Changing a nanobody's contacts with a bacterial cofactor-biosynthesis protein, one residue at a time

The target is molybdenum cofactor biosynthesis protein B from an Acidobacteriota bacterium.

Target sequence: MDRGPRVRAAIITVSDSCAAGAKQDLTGPALARLLSENGWEIVATSVIPDEIEAIRSNVKEQVAESVRLIVLTGGTGISPRDVTPEAIRPMLDKEVPGLGELMRLRGLEQTEKAALSRSLAGCIEASLIFCLPGSTSGATQSLAAVLDLLPHAIDLLEGKTGH

Starting nanobody, numbered sequentially from its first residue: QVQLVETGGGSVQAGDSLTLSCAASERLSSFAFVGWYRQVPGKEREPVAALNIRSGRPNYADSVEGRFTISRDNAKNTMYLRMSSLKPEDTAVYYCAAKDMLSRGRYYQYWGQGTQVTVSS

This is the structural model for those sequences.
């Protein structure tokens, strides 16, 4: 299948401490490198607090800009401040549970703590949405686990019937 | 134009306490975050403390957690840094900073001129 020009992606780091300036965001840049090395164009990066409205407004803006891949990192655990799944799940047109399962399965190869992750994936209109763990290793492993599926998933969302 | 003015710096001995103030020219509610950074000559500014204005949630650098407290008085458009159990390593120029409500990054847009804190052993 002809892929055409690079598909546009955005990365959103969800972290109270990074948004406050207290810690440097190492995960967003690592995800950007992984996507760029695999043919994606990163058109936006953001660092926002663990707040439902901040998460929703950022994602809505990227969907409105026709960004096809929107990757969030952080807020997928079970701590009181972890709200990324609660922010995103009601916004999804469809959740794709198998993508979340694959990301956790890959994470379990490294640590049993991956079982506590509430990572998920789905779509809003023609945009794929991924919620990844906040740690750099967890986030990059999760994204890597699904990376080869993304071009086909985007084609499906656009209504293309490649074979 | 947003202006931030620090006061309260000075020289103290190790173990002492000191409170810094930062008066803003606008309501604090117009910012997403307010915070304090410090700089030792020849080094980059480093974060010390920050306060999420909407939630009231503070964040502290590991080196000051448990010793420093960030707070605010919305009526006076003023933020504070209460520093206790001061150490010679806390000697620096302290800057207050504010992040615009619409900011999407980790960088602060508005900065004060700084106030010197010197802690003698």
């Amino acid at each position: 299948m002809d892929r055409g020009p690079r598909v546009r992606a955005a990365i959103i780091t969800v972290s109270d401490s990074c948004a406050a300036g207290a810690k440097q965001d190492l995960t967003g840049p690592a995800l950007a490198r992984l996507l760029s090395e695999n043919g994606w164009e990163i058109v936006a990066t953001s660092v926002i607090p663990d707040e439902i409205e901040a998460i929703r407004s950022n994602v809505k803006e990227q969907v409105a800009e026709s960004v096809r891949l929107i990757v969030l990192t952080g807020g997928t655990g079970i701590s009181p401040r972890d709200v990324t799944p609660e922010a995103i799940r009601p916004m999804l047109d469809k959740e794709v549970p198998g993508l979340g399962e694959l990301m956790r399965l890959r994470g379990l190869e490294q640590t049993e703590k991956a079982a506590l992750s509430r990572s998920l994936a789905g779509c809003i209109e023609a945009s794929l949405i991924f919620c990844l763990p906040g740690s750099t290793s967890g986030a990059t492993q999760s994204l890597a686990a699904v990376l080869d599926l993304l071009p086909h998933a985007i084609d499906l969302l656009e209504g293309k019937t490649g074979h | 134009q947003v202006q931030l003015v620090e006061t309260g710096g000075g020289s103290v001995q190790a173990g002492d306490s000191l409170t810094l103030s930062c008066a803003a020219s606008e309501r604090l509610s117009s910012f997403a975050f307010v915070g304090w950074y410090r700089q030792v000559p020849g080094k980059e500014r480093e974060p010390v403390a920050a306060l999420n204005i909407r939630s009231g949630r503070p964040n502290y650098a590991d080196s000051v957690e448990g010793r420093f407290t960030i707070s605010r008085d919305n009526a006076k458009n003023t933020m504070y840094l209460r520093m206790s159990s001061l150490k010679p390593e806390d000697t620096a120029v302290y800057y207050c900073a504010a992040k615009d409500m619409l900011s999407r990054g980790r960088y602060y847009q508005y900065w004060g001129q700084g106030t010197q804190v010197t802690v003698s052993s």

Every structure and every binding outcome below is computed, not measured, so read each one as a prediction.

Would you expect histidine in place of Arg54, in the nanobody's second CDR loop, to loosen this binder's hold on the target? The template here is the starting design.

Result: Yes, the hold is predicted to loosen. The contacts don't explain why. Arg54 makes no steady contact with the target in the template, so there is no clear interaction to lose, and the model of the histidine mutant doesn't settle into a placement that can be trusted. The template stays as it was.

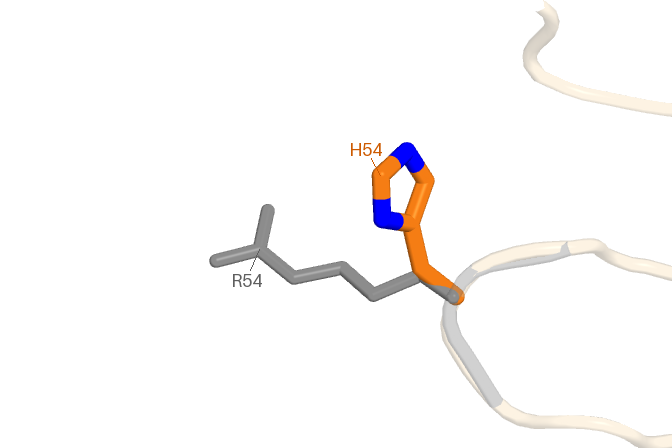
Histidine in place of Arg54, with the old side chain in gray and the new one in orange; target residues are blue in these close-ups, but none is close enough to be drawn here. Dashes in these pictures mark polar contacts in a single prediction; a bond that most other predictions lack is treated as absent in the text.

If isoleucine were put in place of Phe33, in the first CDR loop, would you call the result a stronger or weaker binder?

Result: Weaker, according to the prediction. In the template, Phe33 lies against the target's Ala19 and Ala20, two small residues that offer a greasy surface. The isoleucine mutant has no reliably modelled contacts to compare. Isoleucine is also greasy, so the likely loss is the flat aromatic ring, though that is an inference. Phe33 stays.

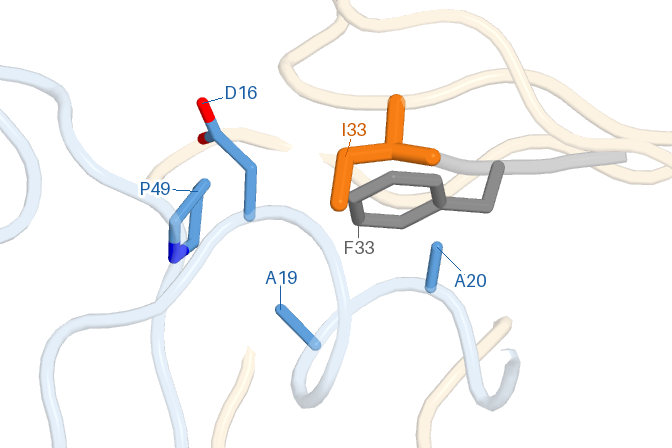
Isoleucine in place of Phe33, with the target's Asp16, Ala19, Ala20 and Pro49.

In the third CDR loop, does the variant with glutamine in place of Gly105 still hold onto the target as well as before?

Result: No, it is predicted to hold on less well. Gly105 has only a glancing contact with the target's Ala19 and Val47. Glutamine brings a long, polar side chain to a spot beside greasy Val47, which may be a poor match. The modelled pose is too uncertain to show what the new side chain does, so that remains a guess. The template keeps its glycine.

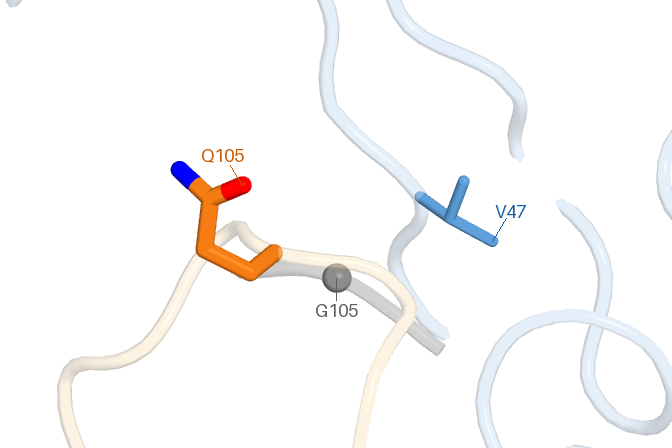
Glutamine in place of Gly105, with the target's Val47.

I wonder if you could help me understand the effect of glutamate in place of Arg57, in the second CDR loop, on how well the binder recognises the target.

Result: Recognition is predicted to suffer. Arg57 forms a salt bridge with the target's Asp16 and also rests against Asp16 and Arg81, even though Arg81 carries the same positive charge. Glutamate reverses the charge. The probable cost is that an attraction to Asp16 becomes a repulsion, and any new attraction to Arg81 doesn't appear to make up for it. No dependable pose emerges for the mutant, and Arg57 is kept.

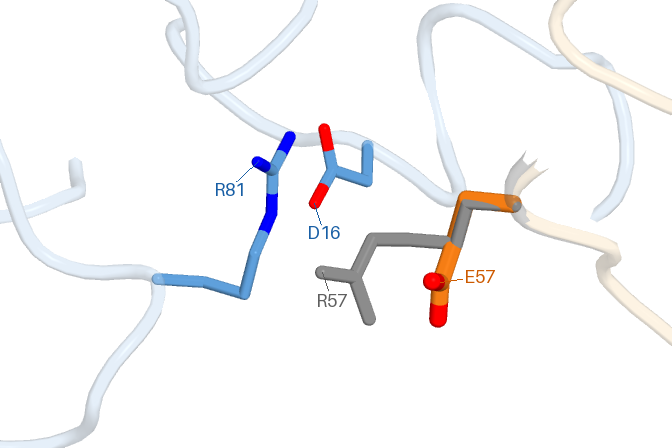
Glutamate in place of Arg57, laid onto the earlier design's pose, with the target's Asp16 and Arg81.

With respect to the target, would you kindly let me know whether the variant with lysine in place of Arg104, in the third CDR loop, is predicted to be an improvement on the template?

Result: Yes, an improvement. Arg104 makes a salt bridge with the target's Glu61, while its backbone hydrogen-bonds to the backbone of Val47. Lysine keeps both interactions and adds a contact with Ser46. Both side chains are positively charged, which fits the surviving salt bridge, and the extra contact may account for the gain. The lysine mutant becomes the new template.

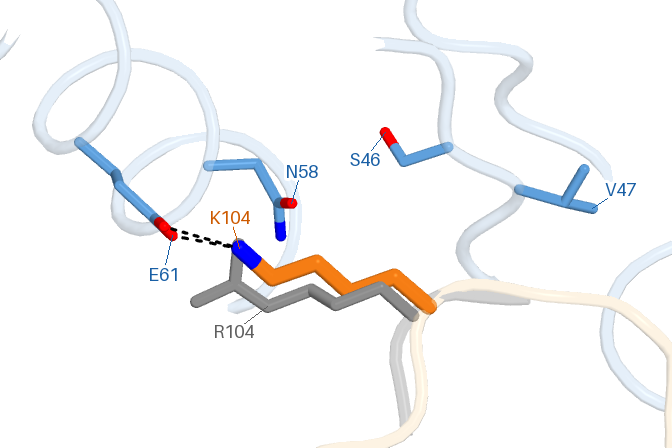
Lysine in place of Arg104, with the target's Ser46, Val47, Asn58 and Glu61.

Describe the change in predicted affinity resulting from histidine in place of Arg54, now made in the template that carries Lys104.

Result: Predicted affinity falls. This is the same mutation as before in a new setting, and this time there is a contact to discuss: in the current template, Arg54 forms a salt bridge with the target's Glu51. Histidine is smaller and carries much less positive charge at neutral pH, so it is probably a weaker partner for Glu51. Its own pose isn't modelled with confidence. Arg54 remains in the template.

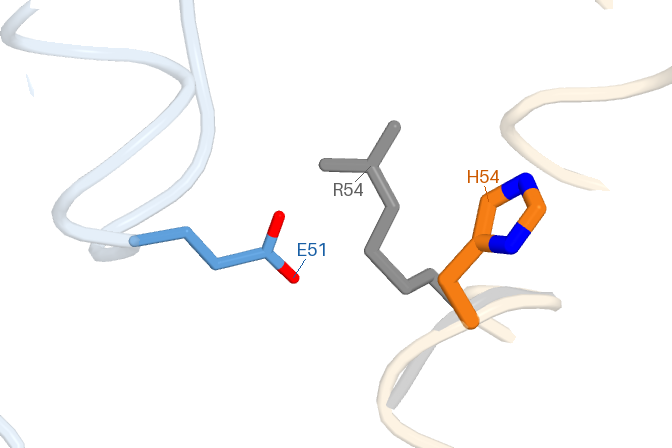
Histidine in place of Arg54, laid onto the earlier design's pose, with the target's Glu51.

Would you expect threonine in place of Tyr108, near the end of the third CDR loop, to loosen this binder's hold on the target?

Result: Yes, and by a large margin in the prediction. The side chain of Tyr108 hydrogen-bonds to the backbone of the target's Ala20 and also rests against that residue. Threonine still has a hydroxyl group, but it is much smaller and has no ring. It may simply be too small to replace what tyrosine does here. The mutant gives no trustworthy pose, and the template keeps Tyr108.

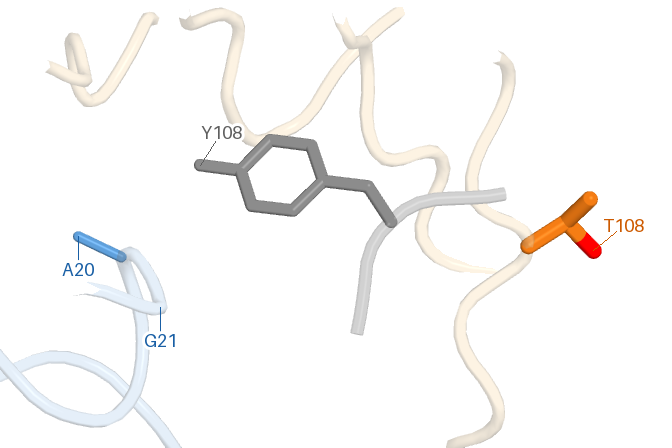
Threonine in place of Tyr108, laid onto the earlier design's pose, with the target's Ala20 and Gly21.

If methionine were put in place of Lys104, would you call the result a stronger or weaker binder?

Result: Weaker, and the predicted drop is large. Lys104 sits against the target's Ser46, pairs with Glu61 in a salt bridge, and hydrogen-bonds to Val47 backbone to backbone. Methionine is a long side chain too, but it has no charge, so it cannot form a salt bridge with Glu61. That is the likeliest reason for the loss, although the mutant's contacts can't be read with any confidence. Lys104 stays.

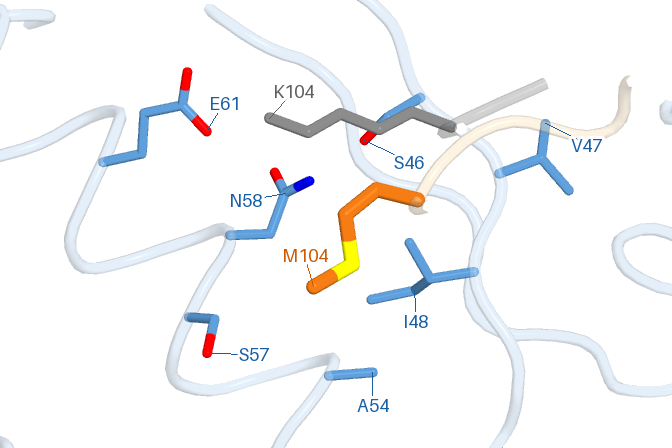
Methionine in place of Lys104, with target residues including Ser46, Val47, Asn58 and Glu61.

Does the variant with alanine in place of Gly105 still hold onto the target as well as before?

Result: No, it is predicted to hold on far less well. This is a surprisingly large effect for one of the smallest possible mutations. Gly105 only grazes the target's Ala19 and Val47, and the alanine mutant has no pose firm enough to interpret. The contacts offer no explanation, so it is better to leave this one open. The template is unchanged.

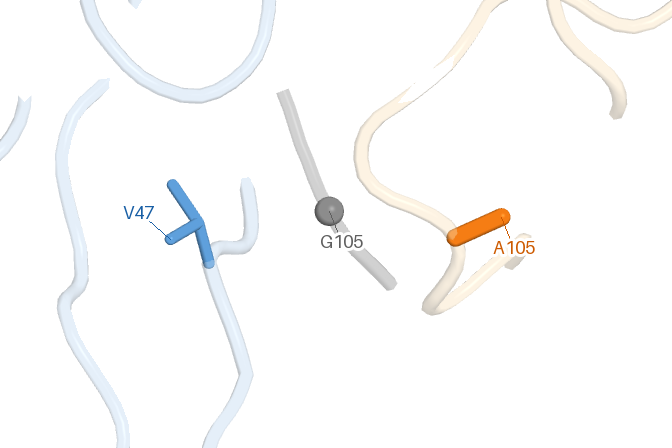
Alanine in place of Gly105, with the target's Val47.

I wonder if you could help me understand the effect of tyrosine in place of Phe33 on how well the binder recognises the target.

Result: Recognition is predicted to look essentially the same. Phe33 rests on the target's Ala19 and Ala20, and so does Tyr33. The mutation adds a hydroxyl group but keeps the aromatic ring, which is probably why so little changes. With no gain to justify a switch, the template keeps Phe33.

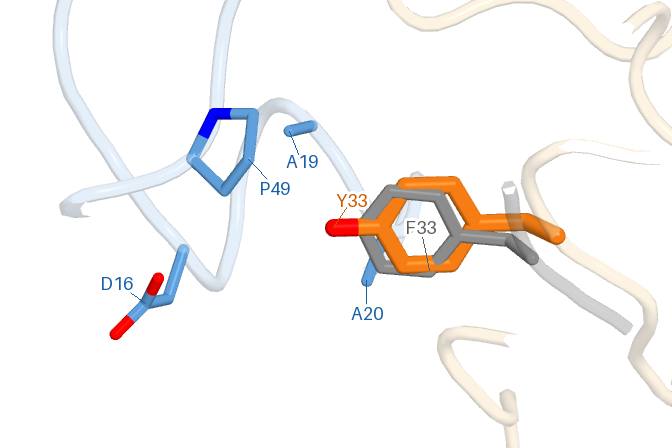
Tyrosine in place of Phe33, with the target's Asp16, Ala19, Ala20 and Pro49.

With respect to the target, would you kindly let me know whether the variant with valine in place of Tyr108 is predicted to be an improvement on the template?

Result: No, it is a large step backward. Tyr108 gives the target's Ala20 both a surface to rest against and a side-chain hydrogen bond to its backbone. Valine has neither the ring nor a hydroxyl group, so it can't make that hydrogen bond and offers less surface. This is the probable cause, but the mutant's pose is uncertain. Tyr108 is retained.

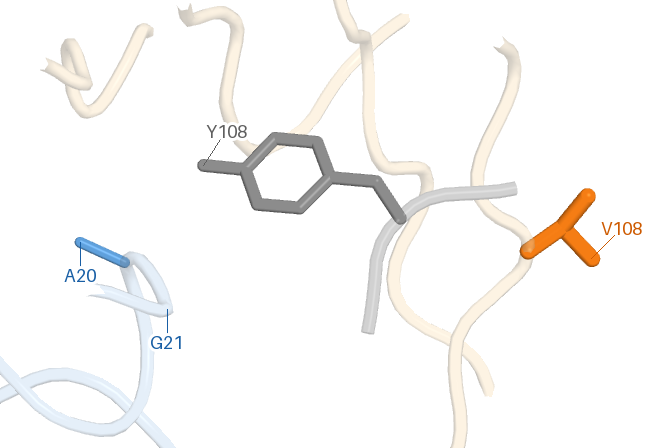
Valine in place of Tyr108, laid onto the earlier design's pose, with the target's Ala20 and Gly21.

Describe the change in predicted affinity resulting from valine in place of Asn59, in the second CDR loop.

Result: Predicted affinity holds steady. Asn59 rests on the target's Ala20. Val59 has only slight contact with Asp16, Ser17 and Ala22, and the binder's neighbouring Ala50 also loses its contact with Ala20. Since these losses come at no predicted cost, the contacts around residue 59 may contribute little. The template keeps Asn59.

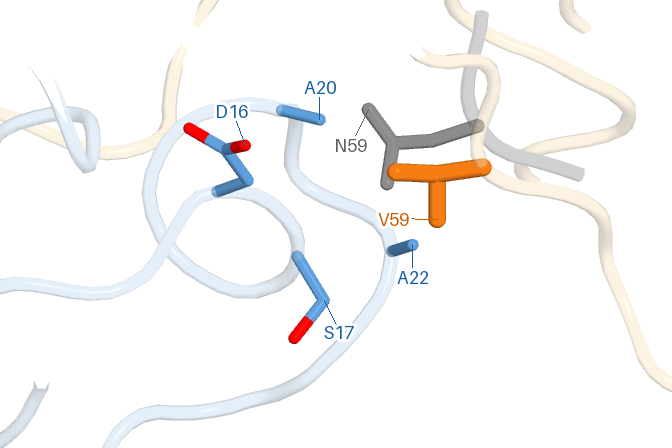
Valine in place of Asn59, with the target's Asp16, Ser17, Ala20 and Ala22.

Would you expect proline in place of Ser55, in the second CDR loop, to loosen this binder's hold on the target?

Result: Yes, the hold is predicted to become far looser. Ser55 does little at the interface beyond brushing against the target's Glu51, so the loss of that contact hardly accounts for so large an effect. The proline mutant has no well-defined pose to supply a better reason. Ser55 stays in the template.

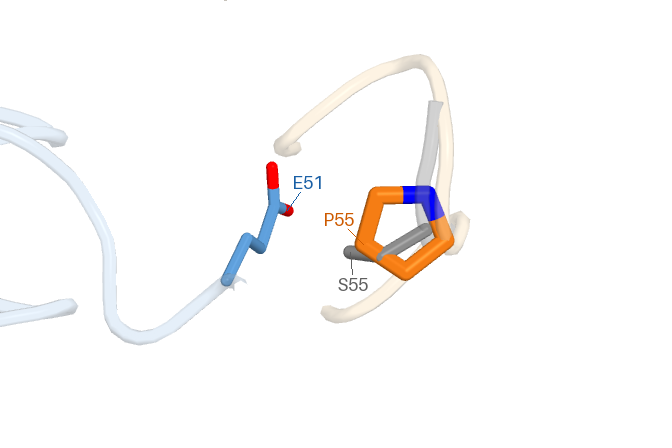
Proline in place of Ser55, laid onto the earlier design's pose, with the target's Glu51.

If threonine were put in place of Gly105, would you call the result a stronger or weaker binder?

Result: Stronger, by prediction. The contacts don't show why. Gly105 lightly touches the target's Ala19 and Val47, whereas Thr105 lightly touches only Val47. Nor is it a simple matter of size, because the smaller alanine and the larger glutamine were both predicted to do worse here. The threonine mutant becomes the new template, alongside Lys104.

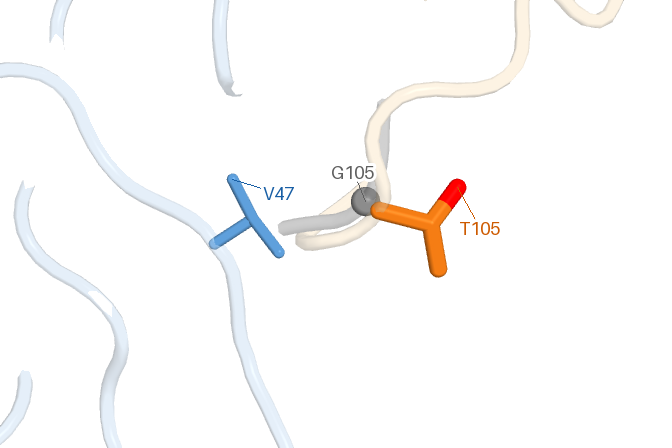
Threonine in place of Gly105, with the target's Val47.

Does the variant with aspartate in place of Thr105 still hold onto the target as well as before?

Result: No, it is predicted to hold on less well. Thr105 has a light contact with the target's Val47, and Asp105 has no steady contact at all. Aspartate is close to threonine in size but negatively charged, and a charge is probably unwelcome next to a greasy valine. Thr105 is kept.

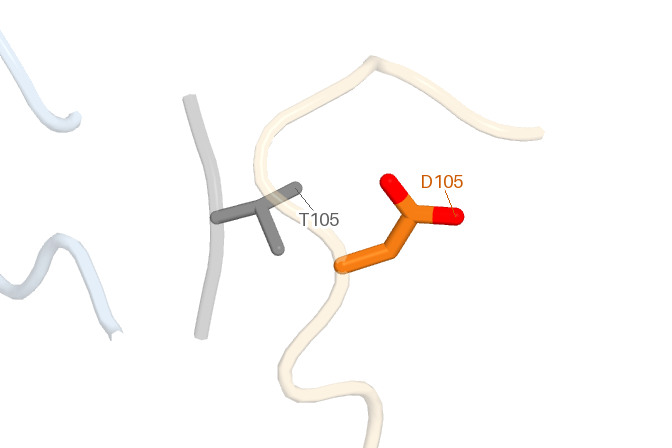
Aspartate in place of Thr105, with the old binder laid onto the new pose and no target residue close enough to be drawn.

I wonder if you could help me understand the effect of glutamine in place of Arg106, in the third CDR loop, on how well the binder recognises the target.

Result: Recognition is predicted to improve greatly. The side chain of Arg106 hydrogen-bonds to the backbone of the target's Gly21 and Lys23 and rests on Gln24. The side chain of Gln106 hydrogen-bonds to the backbone of Cys18, Lys23 and Asp25, and it lies against Gln24, Asp25 and Val47. Glutamine is polar but uncharged, so it can form these bonds without placing a positive charge near Lys23, which may help. This mutant becomes the new template.

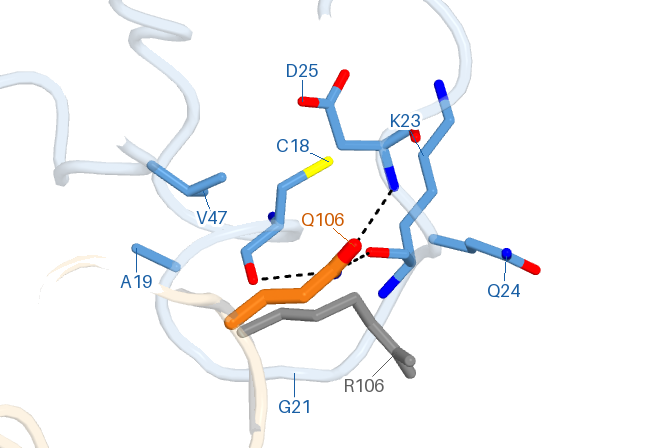
Glutamine in place of Arg106, with target residues including Cys18, Gly21, Lys23, Gln24, Asp25 and Val47.

With respect to the target, would you kindly let me know whether the variant with glutamate in place of Asn59 is predicted to be an improvement on the template?

Result: No, the two are roughly equal. Asn59 rests on the target's Ala20. Glu59 touches Ala20, Asp16 and Ser17, but it also brings a negative charge close to Asp16, which is negative too. The added contact and the repulsion may cancel out. Asn59 remains.

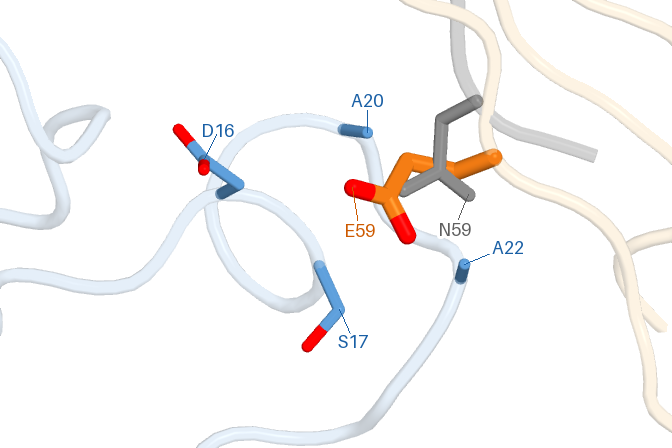
Glutamate in place of Asn59, with the target's Asp16, Ser17, Ala20 and Ala22.

The overall best is therefore the template with Lys104, Thr105 and Gln106, three neighbouring mutations in the third CDR loop. It is predicted to bind far better than the starting design.

Final nanobody: QVQLVETGGGSVQAGDSLTLSCAASERLSSFAFVGWYRQVPGKEREPVAALNIRSGRPNYADSVEGRFTISRDNAKNTMYLRMSSLKPEDTAVYYCAAKDMLSKTQYYQYWGQGTQVTVSS

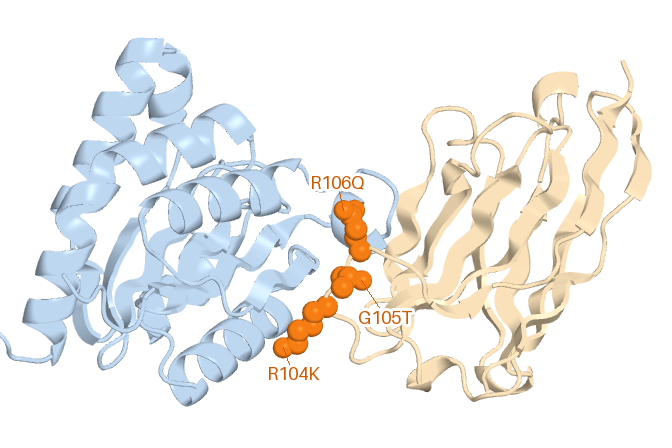
The whole final complex, with the target in pale blue, the binder in pale orange and the side chains that differ from the start shown as orange spheres.

What does this target want from a binder? The predictions favor an aromatic side chain at position 33, where phenylalanine and tyrosine do equally well against Ala19 and Ala20 and isoleucine does worse. They favor tyrosine at 108, which reaches Ala20 with both its ring and a hydrogen bond; threonine and valine are poor replacements. Positive charge suits three places: position 57 facing Asp16, position 54 facing Glu51, and position 104 facing Glu61, where lysine is preferred to arginine. Avoid reversing the charge at 57 or removing it at 104. At 106, a neutral, polar glutamine that can bond to the target's backbone is favored over arginine. Position 105 favors threonine, while glycine, alanine, glutamine and aspartate all fare worse, for reasons the contacts only partly suggest. Position 59 is tolerant, accepting asparagine, valine or glutamate with little predicted change. Finally, keep proline out of position 55, even though the serine there hardly meets the target.